Researcher: An aspartate set in a loop rich in proline and glycine marks this site on the 5'-3' exonuclease domain of a Streptomyces coelicolor 5'-3' exonuclease.

The target sequence is: GYADLALLRGDPSDGLPGVPGIGEKTAAKLLAEFGDLAGIQAAVDDPKARLTPTQRKRLTEAGPYLAVAPKVVRVAADVPLPD

The starting minibinder, 91 residues long, is: SFRRLRRYVYTRIRRLIAIFEGDPATRKAARKVARQFRKDIRKAKSKKDVEKVFNKAMKKLKKLAKKLGIEAAVNYFEPFWKKQMQKLIAQ

Structure prediction before any mutation:
Amino acid sequence: GYADLALLRGDPSDGLPGVPGIGEKTAAKLLAEFGDLAGIQAAVDDPKARLTPTQRKRLTEAGPYLAVAPKVVRVAADVPLPD
Amino acid sequence: SFRRLRRYVYTRIRRLIAIFEGDPATRKAARKVARQFRKDIRKAKSKKDVEKVFNKAMKKLKKLAKKLGIEAAVNYFEPFWKKQMQKLIAQ
Repeated sequence: GYADLALLRGDPSDGLPGVPGIGEKTAAKLLAEFGDLAGIQAAVDDPKARLTPTQRKRLTEAGPYLAVAPKVVRVAADVPLPD
Repeated sequence: SFRRLRRYVYTRIRRLIAIFEGDPATRKAARKVARQFRKDIRKAKSKKDVEKVFNKAMKKLKKLAKKLGIEAAVNYFEPFWKKQMQKLIAQ
């Protein structure tokens, strides 16, 4: 869904770096092919999956980020700033 | 602007603190960081003050990240947040 797209593509206003080399179009293609973020991460470990070597490298390096980022996005930060 | 920078820093740090508040191993320490951060961000009068508050909070939160084994994730976020923060300081 949108959350997976934002995690991959990045979202500067929400503090999400994204995965270098994966923009909106590439993120959408990966989600369409592999289903969701979990499917994309499983594809990284599958040598038969259609990922470029660069995509494979960048998704691997982003593993720690992708594991934690859903928690960062899901936590509401709507608490007003102190005066 | 100052207000935009302060909001950006507040949101980033507060969301990160919440992760550590959610884990019993770091909850007490995270609550202490949260109290100090709230005081510091309220007292900030300049963009430089906000930057100092960010760095102080991040130093403490990285220790908690090490304790939970998620230091790599925080190290992935931190340079991105610093880059955006520097852009807001320059405005």

How do they meet?

Modeller: The complexes are computed models, so every structure and binding outcome here is a prediction rather than a measurement. Binder helix 1 reaches that aspartate, Asp14, along with target Val72, Val75 and Leu81. Helix 2 touches target Pro82. Helix 4 lies across the target loop around Pro17 and the target helix carrying Tyr65 and Val68. Each step makes replacements in the template, the best design so far, and is compared with it.

Researcher: What's the binding outcome of F77L?

Modeller: No meaningful shift is predicted, so the template stays. Phe77, on binder helix 4, contacts target Pro17, Tyr65, Ala69 and Val72. Leucine reaches only the first two, while helix 1 gains contacts elsewhere. A smaller hydrophobic side chain apparently suffices.

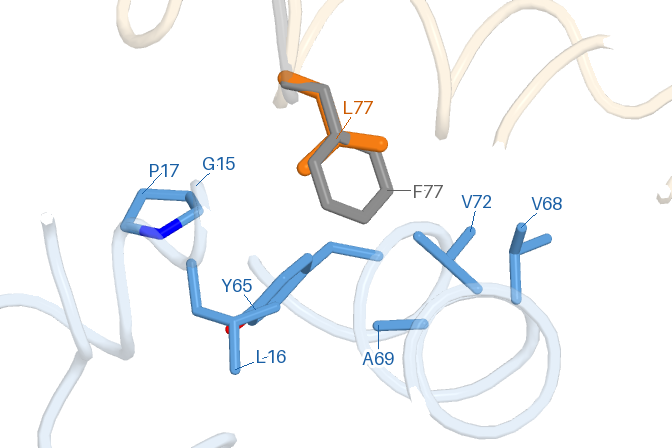
F77L near target Pro17, Tyr65, Ala69 and Val72, with the old side chain gray, the new one orange and target residues blue. The close-ups each come from a single predicted structure, whose polar contacts are dashed; the text counts only contacts that most of the models share.

Researcher: Could you check whether A72E with F80A gives the target a stronger partner?

Modeller: Yes, a slightly stronger one in the predictions, and this becomes the template. On binder helix 4, Glu72 touches target Pro64 as alanine does. Ala80 keeps target Pro17 but gives up the ring's contacts with Pro12, Gly15 and Leu16. Binder Tyr8 gains a hydrogen bond to the target Pro12 backbone, and binder Arg12 a salt bridge to Asp14. Removing the ring may let helix 1 approach the loop, though neither replacement is tested alone.

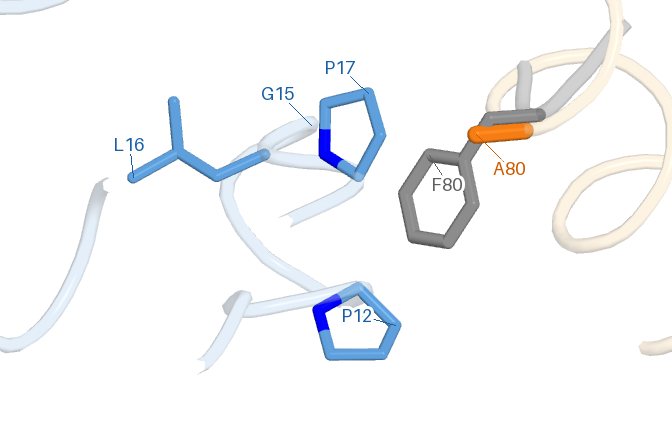
F80A beside target Pro12, Gly15, Leu16 and Pro17.

Researcher: Do I19F and Y76W make the binder bind better?

Modeller: Yes, predicted binding goes up, and both enter the template. Phe19, on binder helix 1, adds target Val68 to isoleucine's contacts with Lys71 and Val72. Trp76, on helix 4, keeps tyrosine's hydrogen bond to the target Gly18 backbone and its contacts with Pro17, Ala62 and Tyr65, adding Pro20 and Glu61. The larger side chains plausibly bury more surface, but the credit belongs to the pair.

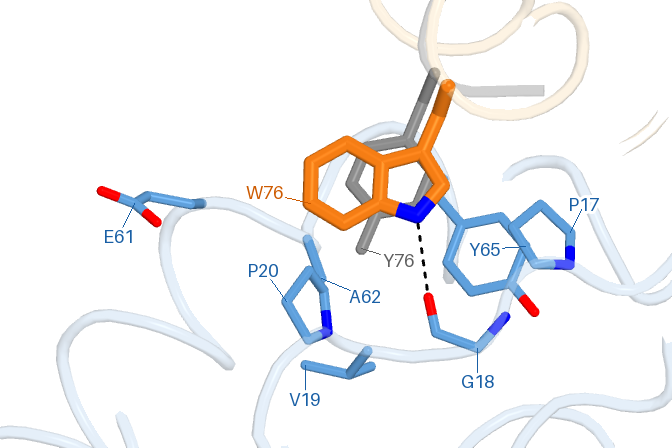
Y76W among target Pro17, Gly18, Pro20, Glu61 and Tyr65.

Researcher: Give me a call on F77N: keep, cut, or indifferent?

Modeller: Cut; predicted binding worsens greatly, and the binder has no reliable placement on the target. Its Phe77 sits against target Pro17, Tyr65, Ala69 and Val72. Since leucine is tolerated there, the likely problem is burying a polar amide in a hydrophobic patch.

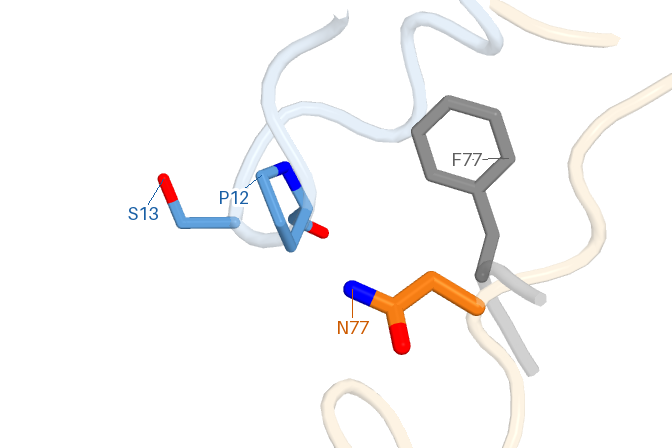
F77N, with the old binder laid onto the new pose, near target Pro12 and Ser13.

Researcher: Does binding survive Y10F with F19G intact?

Modeller: No, it weakens sharply in the model, so neither is kept. On binder helix 1, Phe10 loses tyrosine's hydrogen bond to the target Pro80 backbone but lies along Val79 through Pro82. Gly19 has no lasting contact where phenylalanine covers target Val68, Lys71 and Val72. Glycine also tends to destabilize helices, making it the likelier cause, though either replacement could contribute.

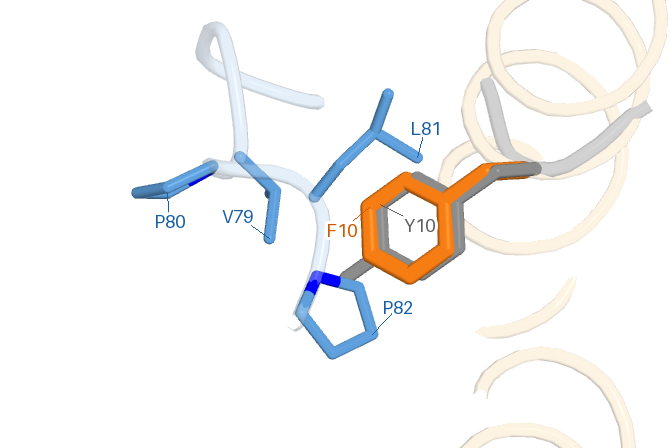
Y10F alongside target Val79, Pro80, Leu81 and Pro82.

Researcher: Say whether W76Y with W81R raises binding.

Modeller: It doesn't; it lowers predicted binding greatly, and the template stands. Binder Tyr76 gives up target Pro20 and Glu61. Further along helix 4, Arg81 touches target Gly15 and hydrogen bonds to its backbone, as tryptophan does, but binder Tyr8 loses its hold on Pro12 and Ser13. A flexible, charged side chain may support this loop less well than a rigid ring, although the pairing leaves that uncertain.

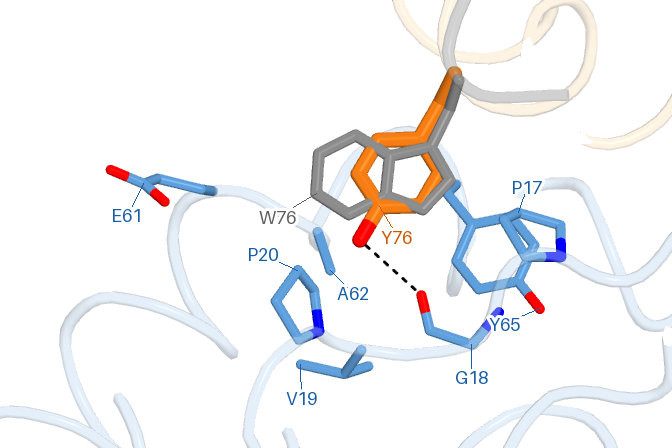
W76Y near target Pro17, Gly18, Pro20, Glu61 and Tyr65.

Researcher: What's the binding outcome of R12N?

Modeller: A predicted improvement, and Asn12 joins the template. In the previous template, Arg12 on binder helix 1 rests against target Asp14 and Gly15, which asparagine only grazes. Meanwhile, binder Tyr8 gains contact with Gly15, and binder Arg15 a hydrogen bond to the Asp14 backbone. The benefit seems indirect, with a shorter side chain perhaps letting its neighbours settle onto the loop.

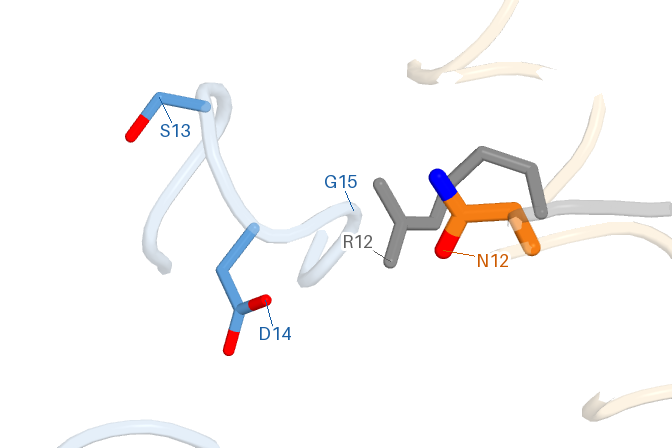
R12N beside target Ser13, Asp14 and Gly15.

Researcher: Would N12T with E72L give the target a stronger partner than the template?

Modeller: No, a weaker one is predicted, so both are dropped. Binder Thr12 brushes only target Gly15, losing asparagine's faint contact with Asp14. Binder Leu72 meets target Pro64 just as glutamate does, so its hydrophobic side chain finds no new partner. These small differences don't explain the decline.

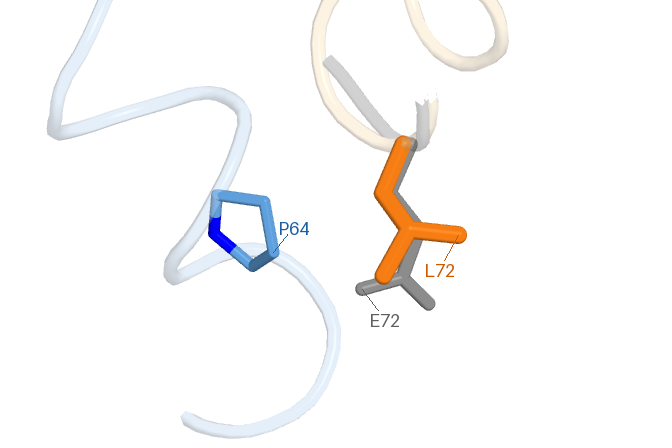
E72L next to target Pro64.

Researcher: Do R15V and Q84T make it bind better?

Modeller: No, computed binding stays about the same, and the template is unchanged. On binder helix 1, Val15 trades arginine's salt bridge and hydrogen bond with target Asp14 for contacts with Val72, Ala76 and Val79. On helix 4, Gln84 lies against target Pro12 and Ser13, whereas threonine hardly reaches Pro12. The salt bridge looks dispensable, perhaps because hydrophobic packing compensates.

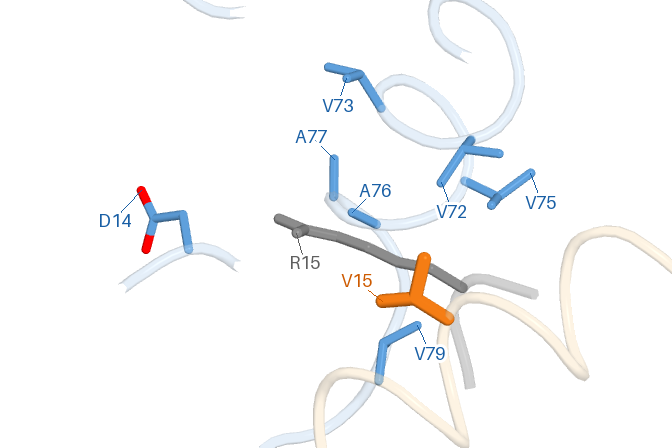
R15V among target Asp14, Val72, Ala76 and Val79.

Researcher: Keep, cut, or indifferent on I70F with Q84L?

Modeller: Cut; modelled binding is far worse. On binder helix 4, Phe70 contacts target Val68 as isoleucine does, while Leu84 only skims target Pro12 and Ser13. Binder Tyr8 also loses its hydrogen bond and packing on that loop. A loosened loop contact could explain the loss, but either replacement might cause it.

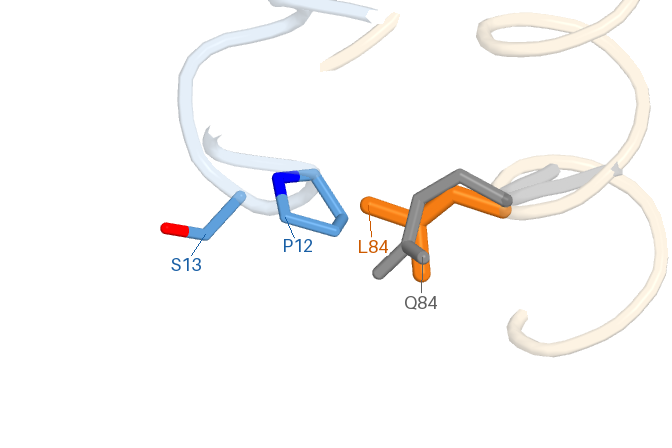
Q84L beside target Pro12 and Ser13.

Researcher: Does binding survive I70M with A73V intact?

Modeller: No, it is predicted to weaken slightly, so the template stays. Both helix 4 positions still touch target Val68. Binder Val73 adds target Pro64, while binder Glu72 loses it. The extra bulk may nudge the helix, and valine favors helices less than alanine, but the effect of methionine can't be separated out.

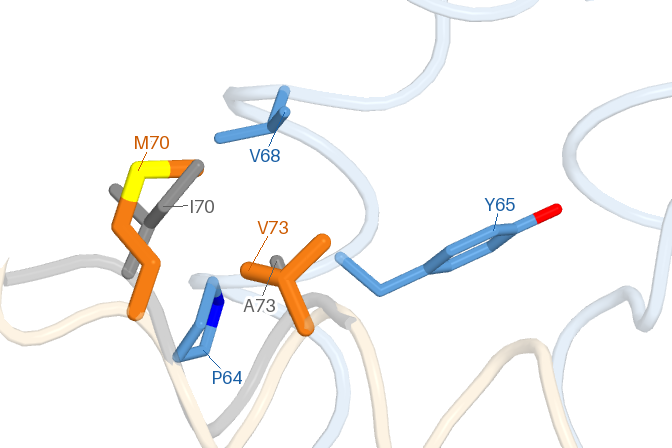
A73V and I70M near target Pro64, Tyr65 and Val68.

Researcher: Say whether F19M raises binding.

Modeller: It doesn't; predicted binding is flat, and the binder keeps Phe19. Methionine covers the same target residues, Val68, Lys71 and Val72. This suggests that the position needs hydrophobic reach more than an aromatic ring.

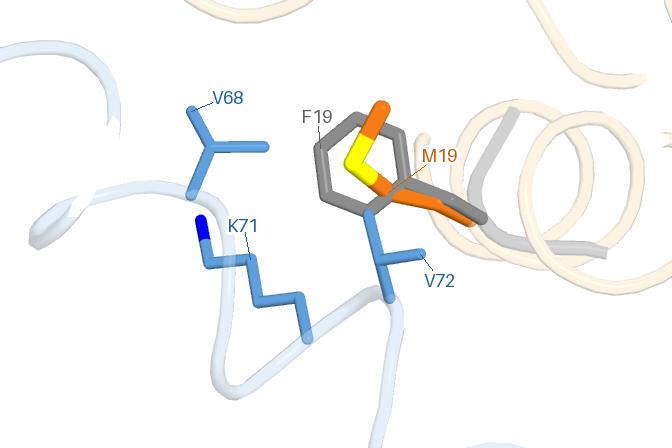
F19M against target Val68, Lys71 and Val72.

Researcher: What's the binding outcome of A73L with Q84F?

Modeller: A large predicted reduction, and neither is carried forward. Binder Leu73 keeps alanine's contact with target Val68, but binder Ile70 loses its own. Binder Phe84 touches target Pro12 and Ser13, like glutamine. Leucine may crowd its neighbour off Val68, though the bulky ring beside the loop could also be responsible.

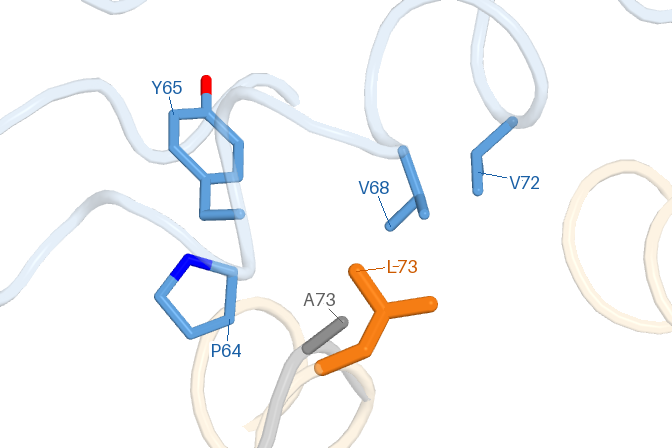
A73L near target Pro64, Tyr65, Val68 and Val72.

Researcher: Could you check whether N12Q with W76Y makes a stronger partner?

Modeller: No, an equivalent one by prediction, so the template holds. Binder Gln12 grazes target Asp14 and Gly15 much as asparagine does. Binder Tyr76 loses target Pro20 and Glu61 but preserves the Gly18 hydrogen bond. Tyrosine therefore seems adequate, which points toward W81R in the earlier large loss.

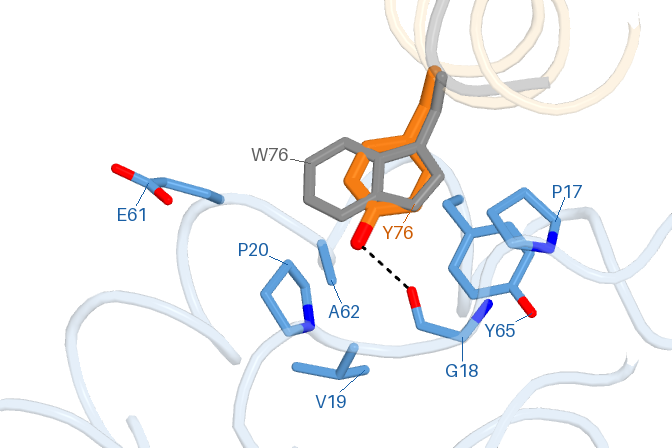
W76Y beside target Gly18, Pro20, Glu61 and Tyr65.

Researcher: Do A73M and W81T make the binder bind better?

Modeller: No, it is expected to bind far worse, and both are discarded. Binder Met73 extends beyond target Val68 to Val72. Binder Thr81 scarcely meets target Gly15 and loses tryptophan's hydrogen bond there, while binder Trp76 loses its bond to Gly18. Helix 4 thus gives up two backbone anchors, a plausible cause that can't be assigned to one replacement.

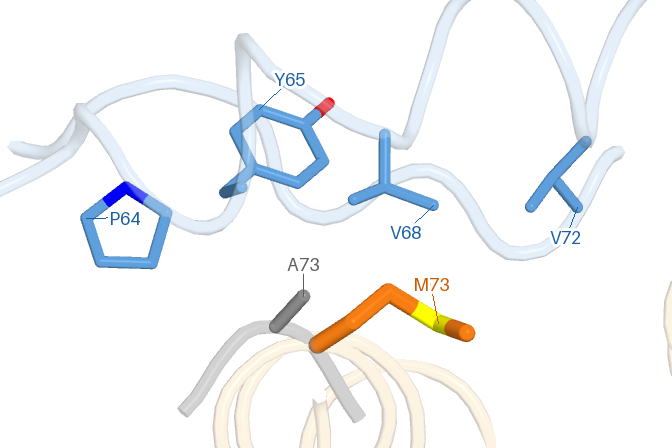
A73M among target Pro64, Tyr65, Val68 and Val72.

Researcher: Give me a call on W76Y with A80P: keep, cut, or indifferent?

Modeller: Cut; computed binding worsens. Binder Tyr76 again lacks the contacts with target Pro20 and Glu61, and the new proline touches target Pro17 as alanine does. With tyrosine tolerated in another step, suspicion falls on proline, which lacks a backbone amide hydrogen and may distort helix 4.

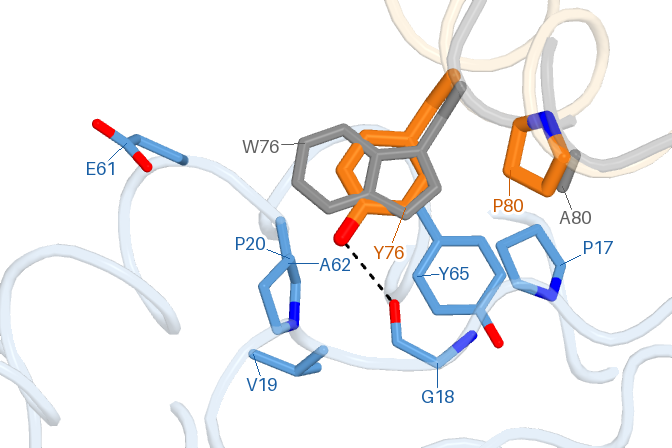
W76Y and A80P near target Pro17, Gly18, Pro20 and Tyr65.

Researcher: Does binding survive W76Y with F77L intact?

Modeller: Yes, intact in the predictions, though with no gain to change the template. Binder Tyr76 gives up target Pro20 and Glu61, and binder Leu77 gives up target Ala69 and Val72. Both still contact Pro17 and Tyr65, and the Gly18 hydrogen bond persists, suggesting that these are the central interactions.

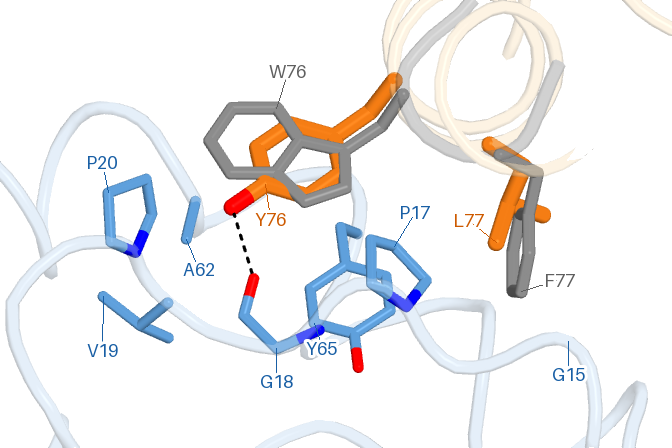
W76Y and F77L beside target Pro17, Gly18, Ala62 and Tyr65.

Researcher: Which design is best overall?

Modeller: The template carrying A72E, F80A, I19F, Y76W and R12N. It is predicted to bind far better than the start, with a confidently modelled interface.

Its sequence is: SFRRLRRYVYTNIRRLIAFFEGDPATRKAARKVARQFRKDIRKAKSKKDVEKVFNKAMKKLKKLAKKLGIEEAVNWFEPAWKKQMQKLIAQ

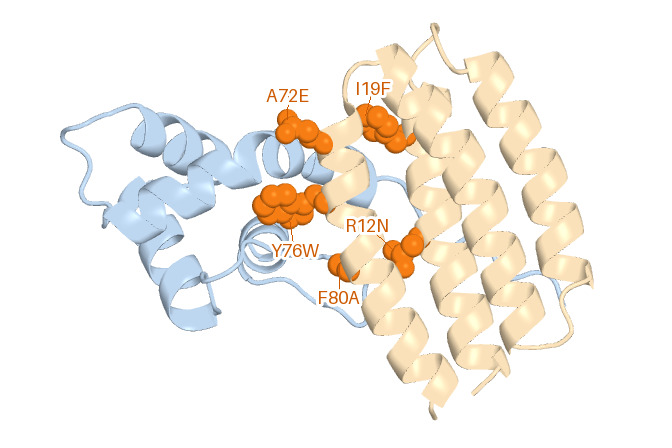
The whole final complex, with the target pale blue, the binder pale orange and side chains that differ from the start as orange spheres.

Researcher: What does this target want from a binder?

Modeller: The predictions favor hydrophobic packing combined with hydrogen bonds to the target's loop backbone. Binder position 76 suits tryptophan or tyrosine, which bond to target Gly18, and position 77 suits phenylalanine or leucine. Together they cover target Pro17 and Tyr65. Binder position 19 suits phenylalanine or methionine against target Val68, Lys71 and Val72. Binder Trp81 and Tyr8 anchor the loop at target Gly15 and Pro12.

Around that core, the favored binder has alanine at 73 and 80, isoleucine at 70, glutamate at 72 and a polar side chain at 84, although that evidence comes from paired replacements. At 12, a neutral amide is preferred to arginine, while the salt bridge from binder Arg15 appears replaceable.

The models argue most directly against asparagine at binder position 77. Less certainly, they disfavor glycine at 19, proline at 80, bulk at 73, large hydrophobic side chains at 84, and giving up Trp81.